# A nanobody against a HicA family toxin

A tryptophan on a helix rich in acidic side chains is the landmark of this site on the target, a HicA family toxin from a type II toxin-antitoxin system.

Target sequence: MRTRPATPAEVDSWLTVLQQRGHLHHAQSGPDNTWTVQRERHSRPWTLHHPVLAMDWIEELVREIQQENPETRR

Starting nanobody: EVQLVESGGGVVQPGGSLRLSCAASGFTLSSYATYWYRQAAGIERELIATIFSGGYTYYVDSVKGRFTISRDNSENTMYLQMNSLRAEDTGLYYCARLKSVDSGEIYWGQGTLVTVSS

Predicted complex (target, then binder):
């Protein structure tokens, strides 16, 4: 378990990987440590506010991907 | 049905203390990261503290050292111990949990009001 807050760079790196692997339709960093994400092409985009909250969302998303399809773990 | 119910808010003098509670139902608190937010009049809700499933805690700078988040798994209840309260801590306090990774929706409680006033 992590013992320090996630950084914006860590969030950026994870969102890039998730988008490249097809688990996100779109992700874009915004001002003041925000990220706008869109899960599916038809989904409404929404904004993650704060690197800690963004990383928690990322970790929950990764956990769900691994449980539903273990071969997507890489 | 997931529900979060805050309680423990009230009026307190500067320098005083309050303990807020968040009773959770419909899910096991220790299986999720859960949050405390607050909202002052005319301002958007702001994250103030998080307790992760593994027990790690995070605090924003404005409350670090004064507030302590904890949970009692046998009561499925999260707490926020607030010490050394200041006028700037006045606001509506919410507990929260991520609802959907697909939409980013949050389960919110109804909020409990904390007023720090002499």
């Amino acid at each position: 378990m992590r013992t320090r807050p996630a950084t914006p760079a860590e969030v950026d790196s994870w969102l890039t990987v998730l988008q490249q692997r097809g688990h996100l339709h779109h992700a874009q960093s915004g001002p003041d440590n925000t990220w706008t994400v869109q899960r599916e092409r038809h989904s409404r985009p929404w904004t993650l506010h704060h690197p800690v909250l963004a990383m928690d969302w990322i970790e929950e998303l990764v956990r769900e991907i691994q449980q539903e399809n273990p071969e997507t773990r890489r | 049905e997931v529900q979060l119910v805050e309680s423990g808010g009230g009026v307190v003098q500067p320098g005083g203390s309050l303990r807020l509670s968040c009773a959770a139902s419909g899910f096991t608190l220790s299986s999720y990261a859960t949050y405390w937010y607050r909202q002052a009049a005319g301002i958007e809700r702001e994250l103030i503290a998080t307790i992760f499933s593994g027990g790690y805690t995070y605090y924003v700078d404005s409350v670090k050292g004064r507030f302590t988040i904890s949970r009692d798994n046998s009561e499925n209840t999260m707490y926020l111990q607030m010490n050394s309260l200041r006028a700037e801590d006045t606001g509506l306090y919410y507990c929260a949990r991520l609802k959907s990774v697909d939409s980013g929706e949050i389960y919110w409680g109804q909020g409990t009001l904390v007023t720090v006033s002499s």

Numbering runs sequentially along each chain, not by an antibody scheme. At the start, the binder's CDR3 loop rests against that tryptophan, target Trp57, while CDR1 reaches target Asp56 and CDR2 meets target Val52 and the toxin's N-terminal segment.

Structures and outcomes alike are computed, not measured, with each ranking drawn from a predicted interface. Every trial makes one or more substitutions in the incumbent, the best binder so far, and is compared with it. Substitutions are carried forward only when the variant ranks higher.

## CDR3, CDR2 and the acidic helix

Trial 1. What happens when CDR3 takes Leu98Lys and Val101Tyr together?

Prediction: The variant ranks lower. In the starting binder, Leu98 and Val101 both lie against target Trp57 and Glu60, and the backbone of Val101 hydrogen-bonds to that tryptophan. The variant has no reliable pose, so its contacts cannot show which substitution does the harm.

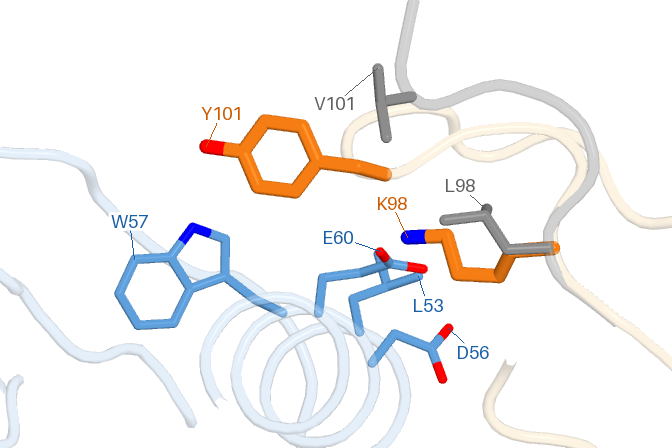
Leu98Lys and Val101Tyr near target Leu53, Asp56, Trp57 and Glu60 (blue), with the old binder overlaid on the new pose, old side chains gray and new ones orange. Only one of the repeated predictions is pictured each time, with dashes for its possible hydrogen bonds; a bond that most other predictions lack is treated as absent in the text.

Trial 2. How does Asp102Tyr fare in the same loop?

Prediction: It ranks lower, and the starting design stays. Binder Asp102 forms a salt bridge with target Arg39, whereas the tyrosine variant cannot be placed with confidence. A large neutral ring may be a poor substitute for a small acidic group here.

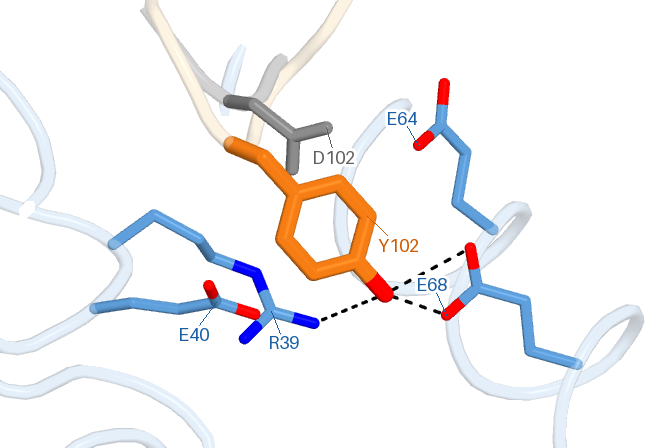
Asp102Tyr with target Arg39, Glu40, Glu64 and Glu68.

Trial 3. What comes of pairing Ser53Arg in CDR2 with Gly104Ala in CDR3?

Prediction: The pair ranks higher and is carried forward. Binder Ser53 has no steady partner, but arginine reaches target Glu60 to form a salt bridge and lies against target Arg63 despite their like charges. At binder position 104, the added methyl turns a glancing touch on target Trp46 into packing. Either substitution could account for the gain.

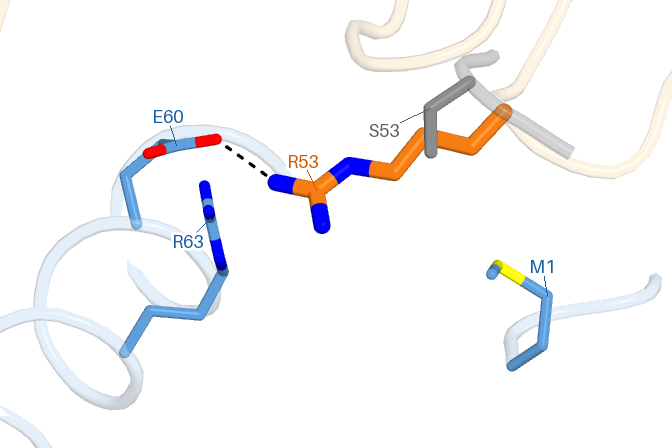
Ser53Arg with target Met1, Glu60 and Arg63.

Trial 4. How does CDR3 respond to Leu98Arg with Val101Lys?

Prediction: This design ranks higher and becomes the incumbent. Like the leucine before it, binder Arg98 rests on target Trp57, but it adds salt bridges to target Asp56 and Glu60. Binder Lys101 trades valine's packing for a salt bridge to target Glu64, keeping the backbone hydrogen bond to the tryptophan. Positive charge plausibly suits this acidic helix, though the pose also shifts and neither substitution is tested alone.

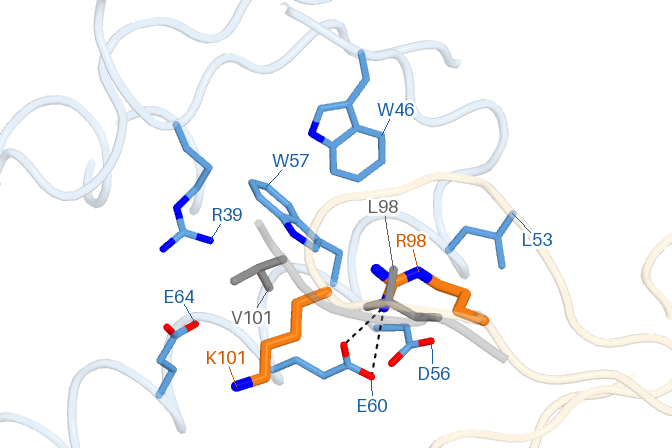
Leu98Arg and Val101Lys with target residues including Asp56, Trp57, Glu60 and Glu64.

## CDR2 and the target's N-terminus

Trial 5. Where do Gly54Ser and Tyr56Arg leave the design?

Prediction: It ranks about level, so neither is kept. Binder Ser54 only grazes target Glu59, where glycine has no steady contact. Binder Tyr56 lies against target Arg2 and Arg4 and hydrogen-bonds to the former; its replacement keeps only Arg4, bringing like charges together. The backbone bond from binder Thr57 to target Arg2 also goes.

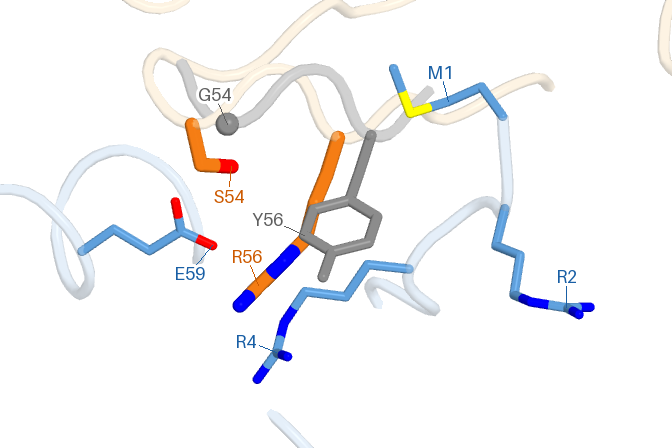
Gly54Ser and Tyr56Arg with target Met1, Arg2, Arg4 and Glu59.

Trial 6. What does Thr57Leu do in CDR2?

Prediction: Leucine ranks higher and joins the incumbent. Binder position 57 keeps its backbone-to-backbone hydrogen bonds with target Arg2 and Arg4. It gives up threonine's side-chain bond to the Arg2 backbone but now packs against target Met1 and Thr3. The added nonpolar contact probably outweighs the lost bond.

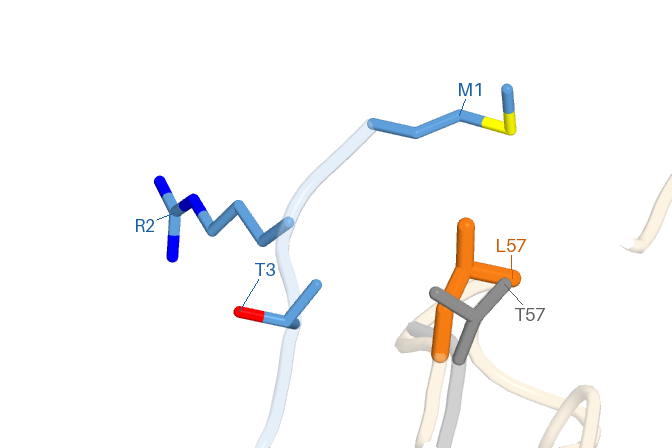
Thr57Leu with target Met1, Arg2 and Thr3.

## The CDR3 tip and the target's tryptophans

Trial 7. What follows from Lys101Ile together with Ser103Trp?

Prediction: The variant ranks far lower. Isoleucine cannot reproduce the salt bridge from binder Lys101 to target Glu64, and tryptophan adds great bulk where binder Ser103 just brushes target Trp46. No dependable pose emerges, and lost charge, crowding or both could be responsible.

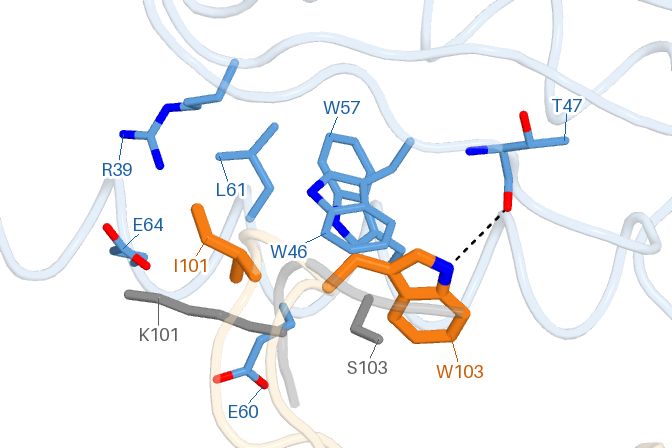
Lys101Ile and Ser103Trp with target residues including Trp46, Trp57 and Glu64.

Trial 8. How does Asp102Tyr fare on the present incumbent?

Prediction: Here it ranks far lower. Binder Asp102 by now touches target Trp46 and hydrogen-bonds to target Trp57, besides pairing with Arg39. With tyrosine the binder's placement is uncertain, which suggests that the short carboxylate fits a niche that the ring does not.

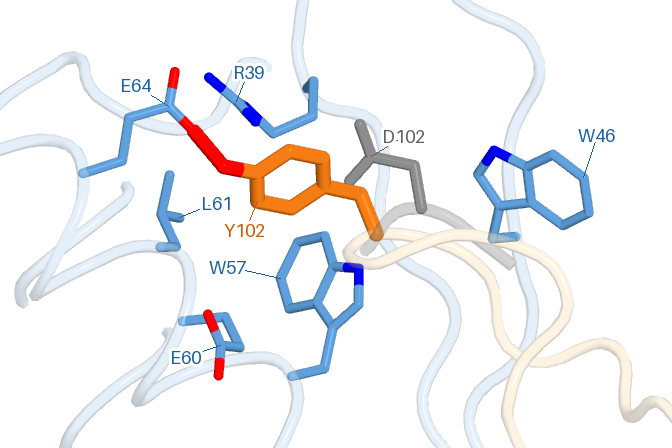
Asp102Tyr with target residues including Arg39, Trp46 and Trp57.

## CDR2 and its neighbouring loops across the site

Trial 9. What is the effect of Tyr56Arg alone?

Prediction: The design ranks lower. Binder Tyr56 packs against target Arg2 and Arg4. Arginine gains a salt bridge to target Glu59, but loses the Arg2 contact and puts its charge beside Arg4, which binder Phe52 also stops touching. A neutral ring seems better suited to this basic segment.

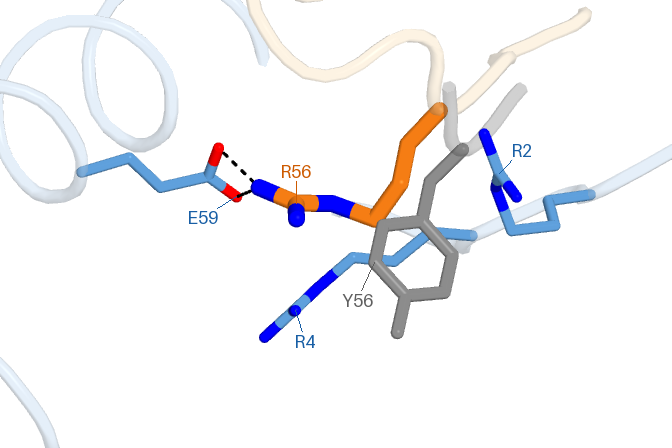
Tyr56Arg with target Arg2, Arg4 and Glu59.

Trial 10. What if Arg53Ser accompanies Asp102Tyr?

Prediction: Together they rank far lower. The binder loses the side chains that form salt bridges with target Glu60 and Arg39, and no trustworthy pose is found. Asp102Tyr alone causes a large drop on this incumbent, so the share due to Arg53Ser is unclear.

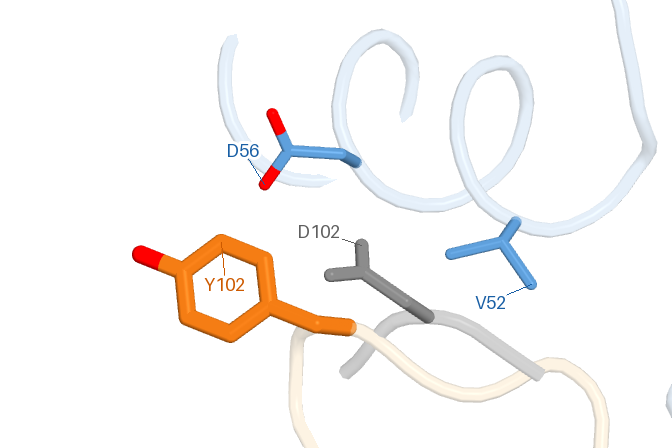
Asp102Tyr with target Val52 and Asp56, the old binder overlaid on the new pose.

Trial 11. How do Phe52Leu and Tyr58Trp compare with the existing CDR2 rings?

Prediction: They rank far lower. Binder Phe52 sits among target Arg4, Val52, Met55 and Asp56, while binder Tyr58 covers target Ala6 and Val52. The variant has no convincing placement. Shape around that valine may matter, but the effects of shrinking one side chain and enlarging the other cannot be separated.

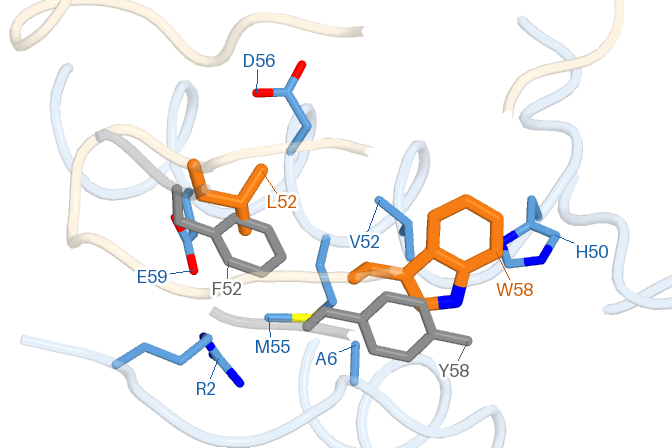
Phe52Leu and Tyr58Trp with target residues including Ala6, Val52, Met55 and Asp56.

Trial 12. What does Tyr59Leu change at the end of CDR2?

Prediction: The ranking is essentially unchanged, and the incumbent stays. Binder Tyr59 leans on target Thr3, whereas leucine finds no lasting partner. That contact apparently contributes little.

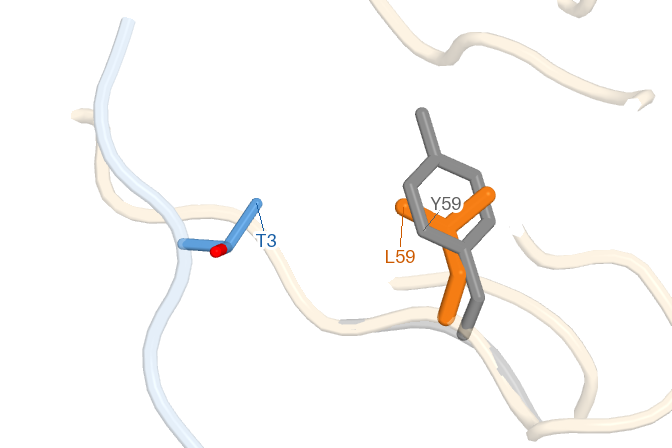
Tyr59Leu with target Thr3.

Trial 13. What happens when Arg53Glu reverses a charge in CDR2?

Prediction: Glutamate ranks far lower. Binder Arg53 pairs with target Glu60, so the substitution would set one acid against another. Repulsion is a reasonable inference, although there is no reliable new pose in which to check it.

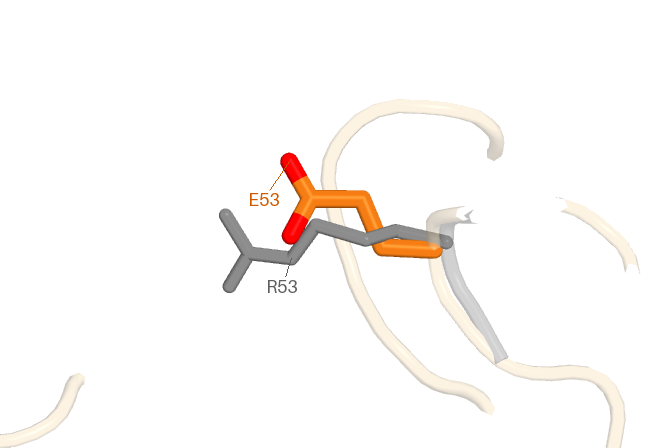
Arg53Glu, the old binder overlaid on the new pose, with no target residue near enough to draw.

## The loops facing the helix

Trial 14. How does Arg98Tyr fare in CDR3?

Prediction: This variant ranks far lower. Binder Arg98 lies along target Leu53, Asp56 and Trp57 and forms salt bridges with Asp56 and Glu60. The tyrosine variant cannot be positioned with confidence, perhaps because a rigid neutral ring offers packing without a matching charge.

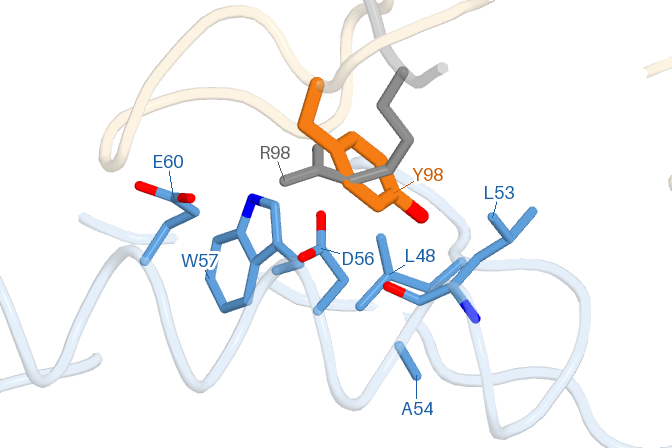
Arg98Tyr with target residues including Leu53, Asp56, Trp57 and Glu60.

Trial 15. What results from Arg53Ile with Gly54Tyr in CDR2?

Prediction: The pair ranks about the same and is not adopted. Binder Ile53 lacks arginine's salt bridge but packs against target Glu60 and Arg63, and its backbone hydrogen-bonds to target Glu59. Binder Tyr54 lies on Glu59 and bonds to target Gln66, where glycine only skims Arg63. Meanwhile, binder Asp102 loses its contacts with target Arg39 and Trp46, so gains and losses may cancel.

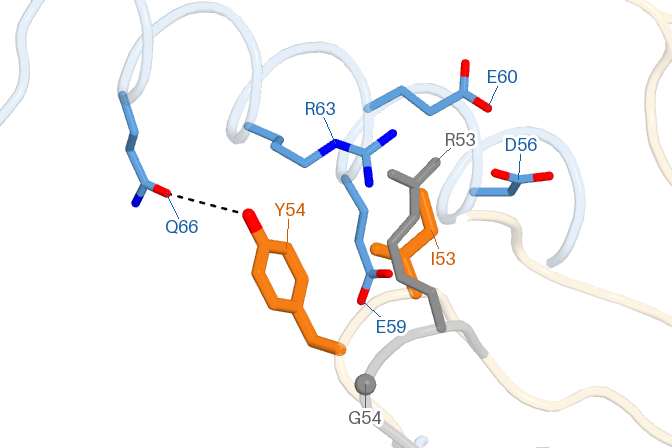
Arg53Ile and Gly54Tyr with target Asp56, Glu59, Glu60, Arg63 and Gln66.

Trial 16. Where does Tyr35Met in CDR1, combined with Arg98Phe, place the design?

Prediction: It ranks far lower. Binder Tyr35 covers target Val52 and Leu53 and hydrogen-bonds to target Asp56, which also pairs with binder Arg98. Neither replacement offers that acid a comparable polar partner, and the pose becomes uncertain. Since a ring at position 98 already fares badly alone, the effect of methionine is unknown.

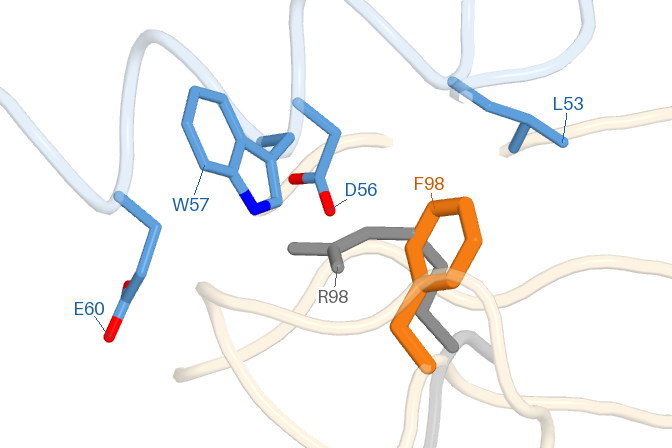
Arg98Phe with target Leu53, Asp56, Trp57 and Glu60.

Trial 17. What is the effect of Gly54Ser alone?

Prediction: Serine ranks far higher and enters the incumbent. Where glycine scarcely reaches target Arg63, binder Ser54 hydrogen-bonds to target Glu59 through backbone and side chain, a likely source of the gain. Elsewhere, binder Ala104 picks up target Leu48, while binder Arg98 loses its salt bridge to target Glu60 and binder Lys101 its backbone bond to target Trp57. Tyr56Arg may have masked the benefit in trial 5, though that design also lacks Thr57Leu.

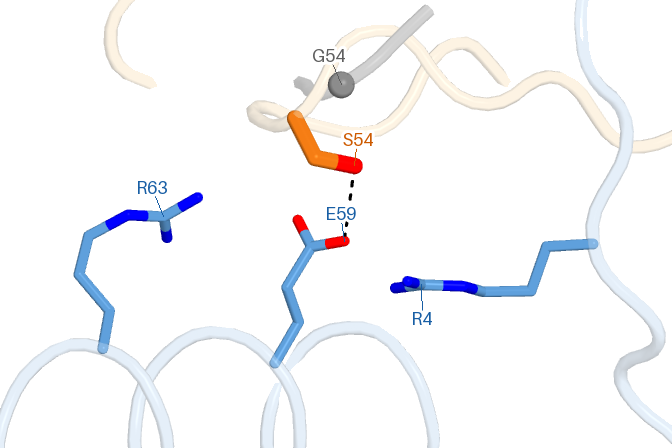
Gly54Ser with target Arg4, Glu59 and Arg63.

Trial 18. What do Arg53Ser and Asp102Gly do together?

Prediction: The combination ranks far lower. Serine cannot keep the salt bridge from binder Arg53 to target Glu60, and glycine removes the side chain with which binder Asp102 meets target Trp46 and Trp57. With no credible pose, this trial alone cannot apportion the loss.

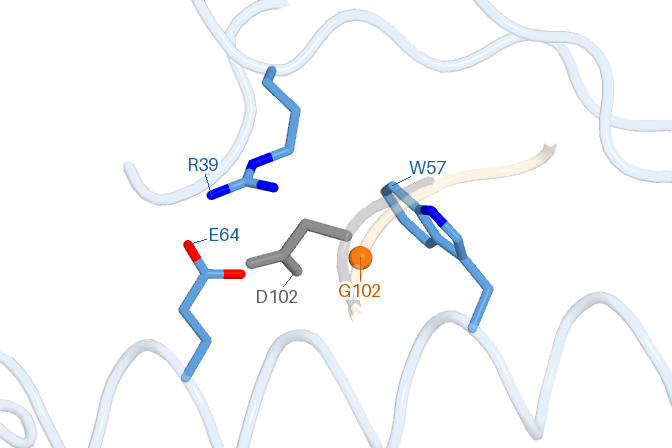
Asp102Gly with target Arg39, Trp57 and Glu64, the old binder overlaid on the new pose.

Trial 19. How does Arg53Ser fare by itself?

Prediction: It ranks lower, so arginine stays. Binder Ser53 hydrogen-bonds to target Arg63 in place of arginine's packing there and its salt bridge to target Glu60. Binder Arg98 regains Glu60 and binder Lys101 its bond to target Trp57, while binder Ala104 loses target Leu48. The steeper fall in trial 18 implies that removing binder Asp102 carries its own cost.

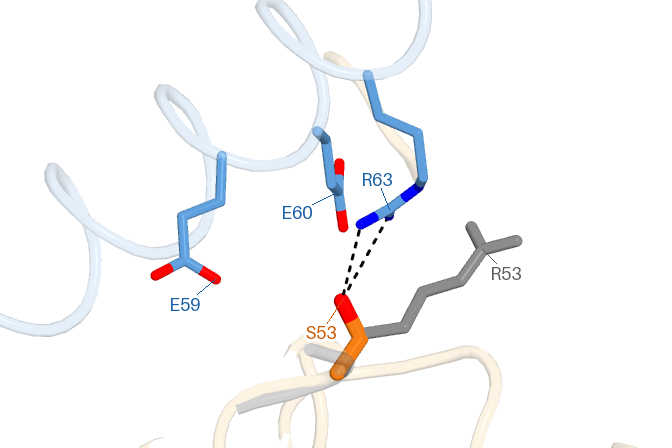
Arg53Ser with target Glu59, Glu60 and Arg63.

## The whole interface

The best design overall comes from trial 17 and carries Ser53Arg, Gly54Ser, Thr57Leu, Leu98Arg, Val101Lys and Gly104Ala. It ranks far higher than the start, and its interface is predicted with confidence.

Final nanobody: EVQLVESGGGVVQPGGSLRLSCAASGFTLSSYATYWYRQAAGIERELIATIFRSGYLYYVDSVKGRFTISRDNSENTMYLQMNSLRAEDTGLYYCARRKSKDSAEIYWGQGTLVTVSS

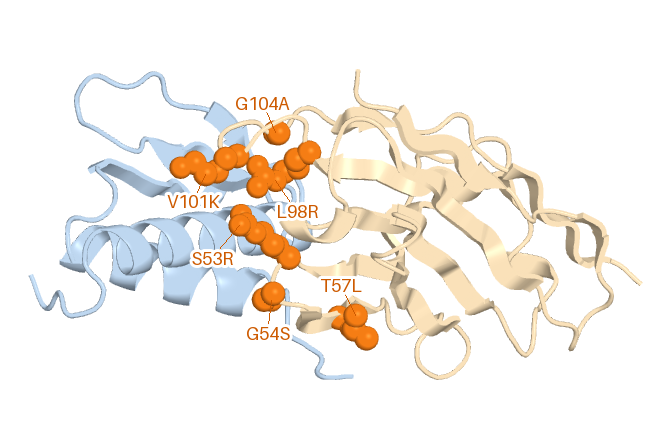
The final complex, with the target pale blue, the binder pale orange and side chains that differ from the start as orange spheres.

Along the target's acidic helix, the predictions favor positive charges and hydrogen-bond donors. Binder Arg98 and Tyr35 meet target Asp56, binder Ser54 meets target Glu59, binder Arg53 meets target Glu60, and binder Lys101 meets target Glu64. Single substitutions support the small hydroxyl at 54 and the arginines at 53 and 98, although Ile53 with Tyr54 ranks level with Arg53 and Gly54. The evidence for Tyr35 and Lys101 comes only from paired substitutions.

Around the target's N-terminus and Val52, the predictions favor neutral packing groups on the binder: leucine at 57, whose backbone pairs with the target's, and the existing rings at 52, 56 and 58. Binder Tyr59 appears dispensable. Beside target Trp46 they favor compact side chains, with binder Asp102 also bonding to target Trp57 and binder Ala104, never tested alone, adding packing.

The substitutions to avoid, on this computed evidence, are glutamate or serine at binder position 53, arginine at 56, an aromatic ring at 98, and tyrosine or probably glycine at 102. Leu98Lys with Val101Tyr, Lys101Ile with Ser103Trp, and Phe52Leu with Tyr58Trp are disfavored as pairs.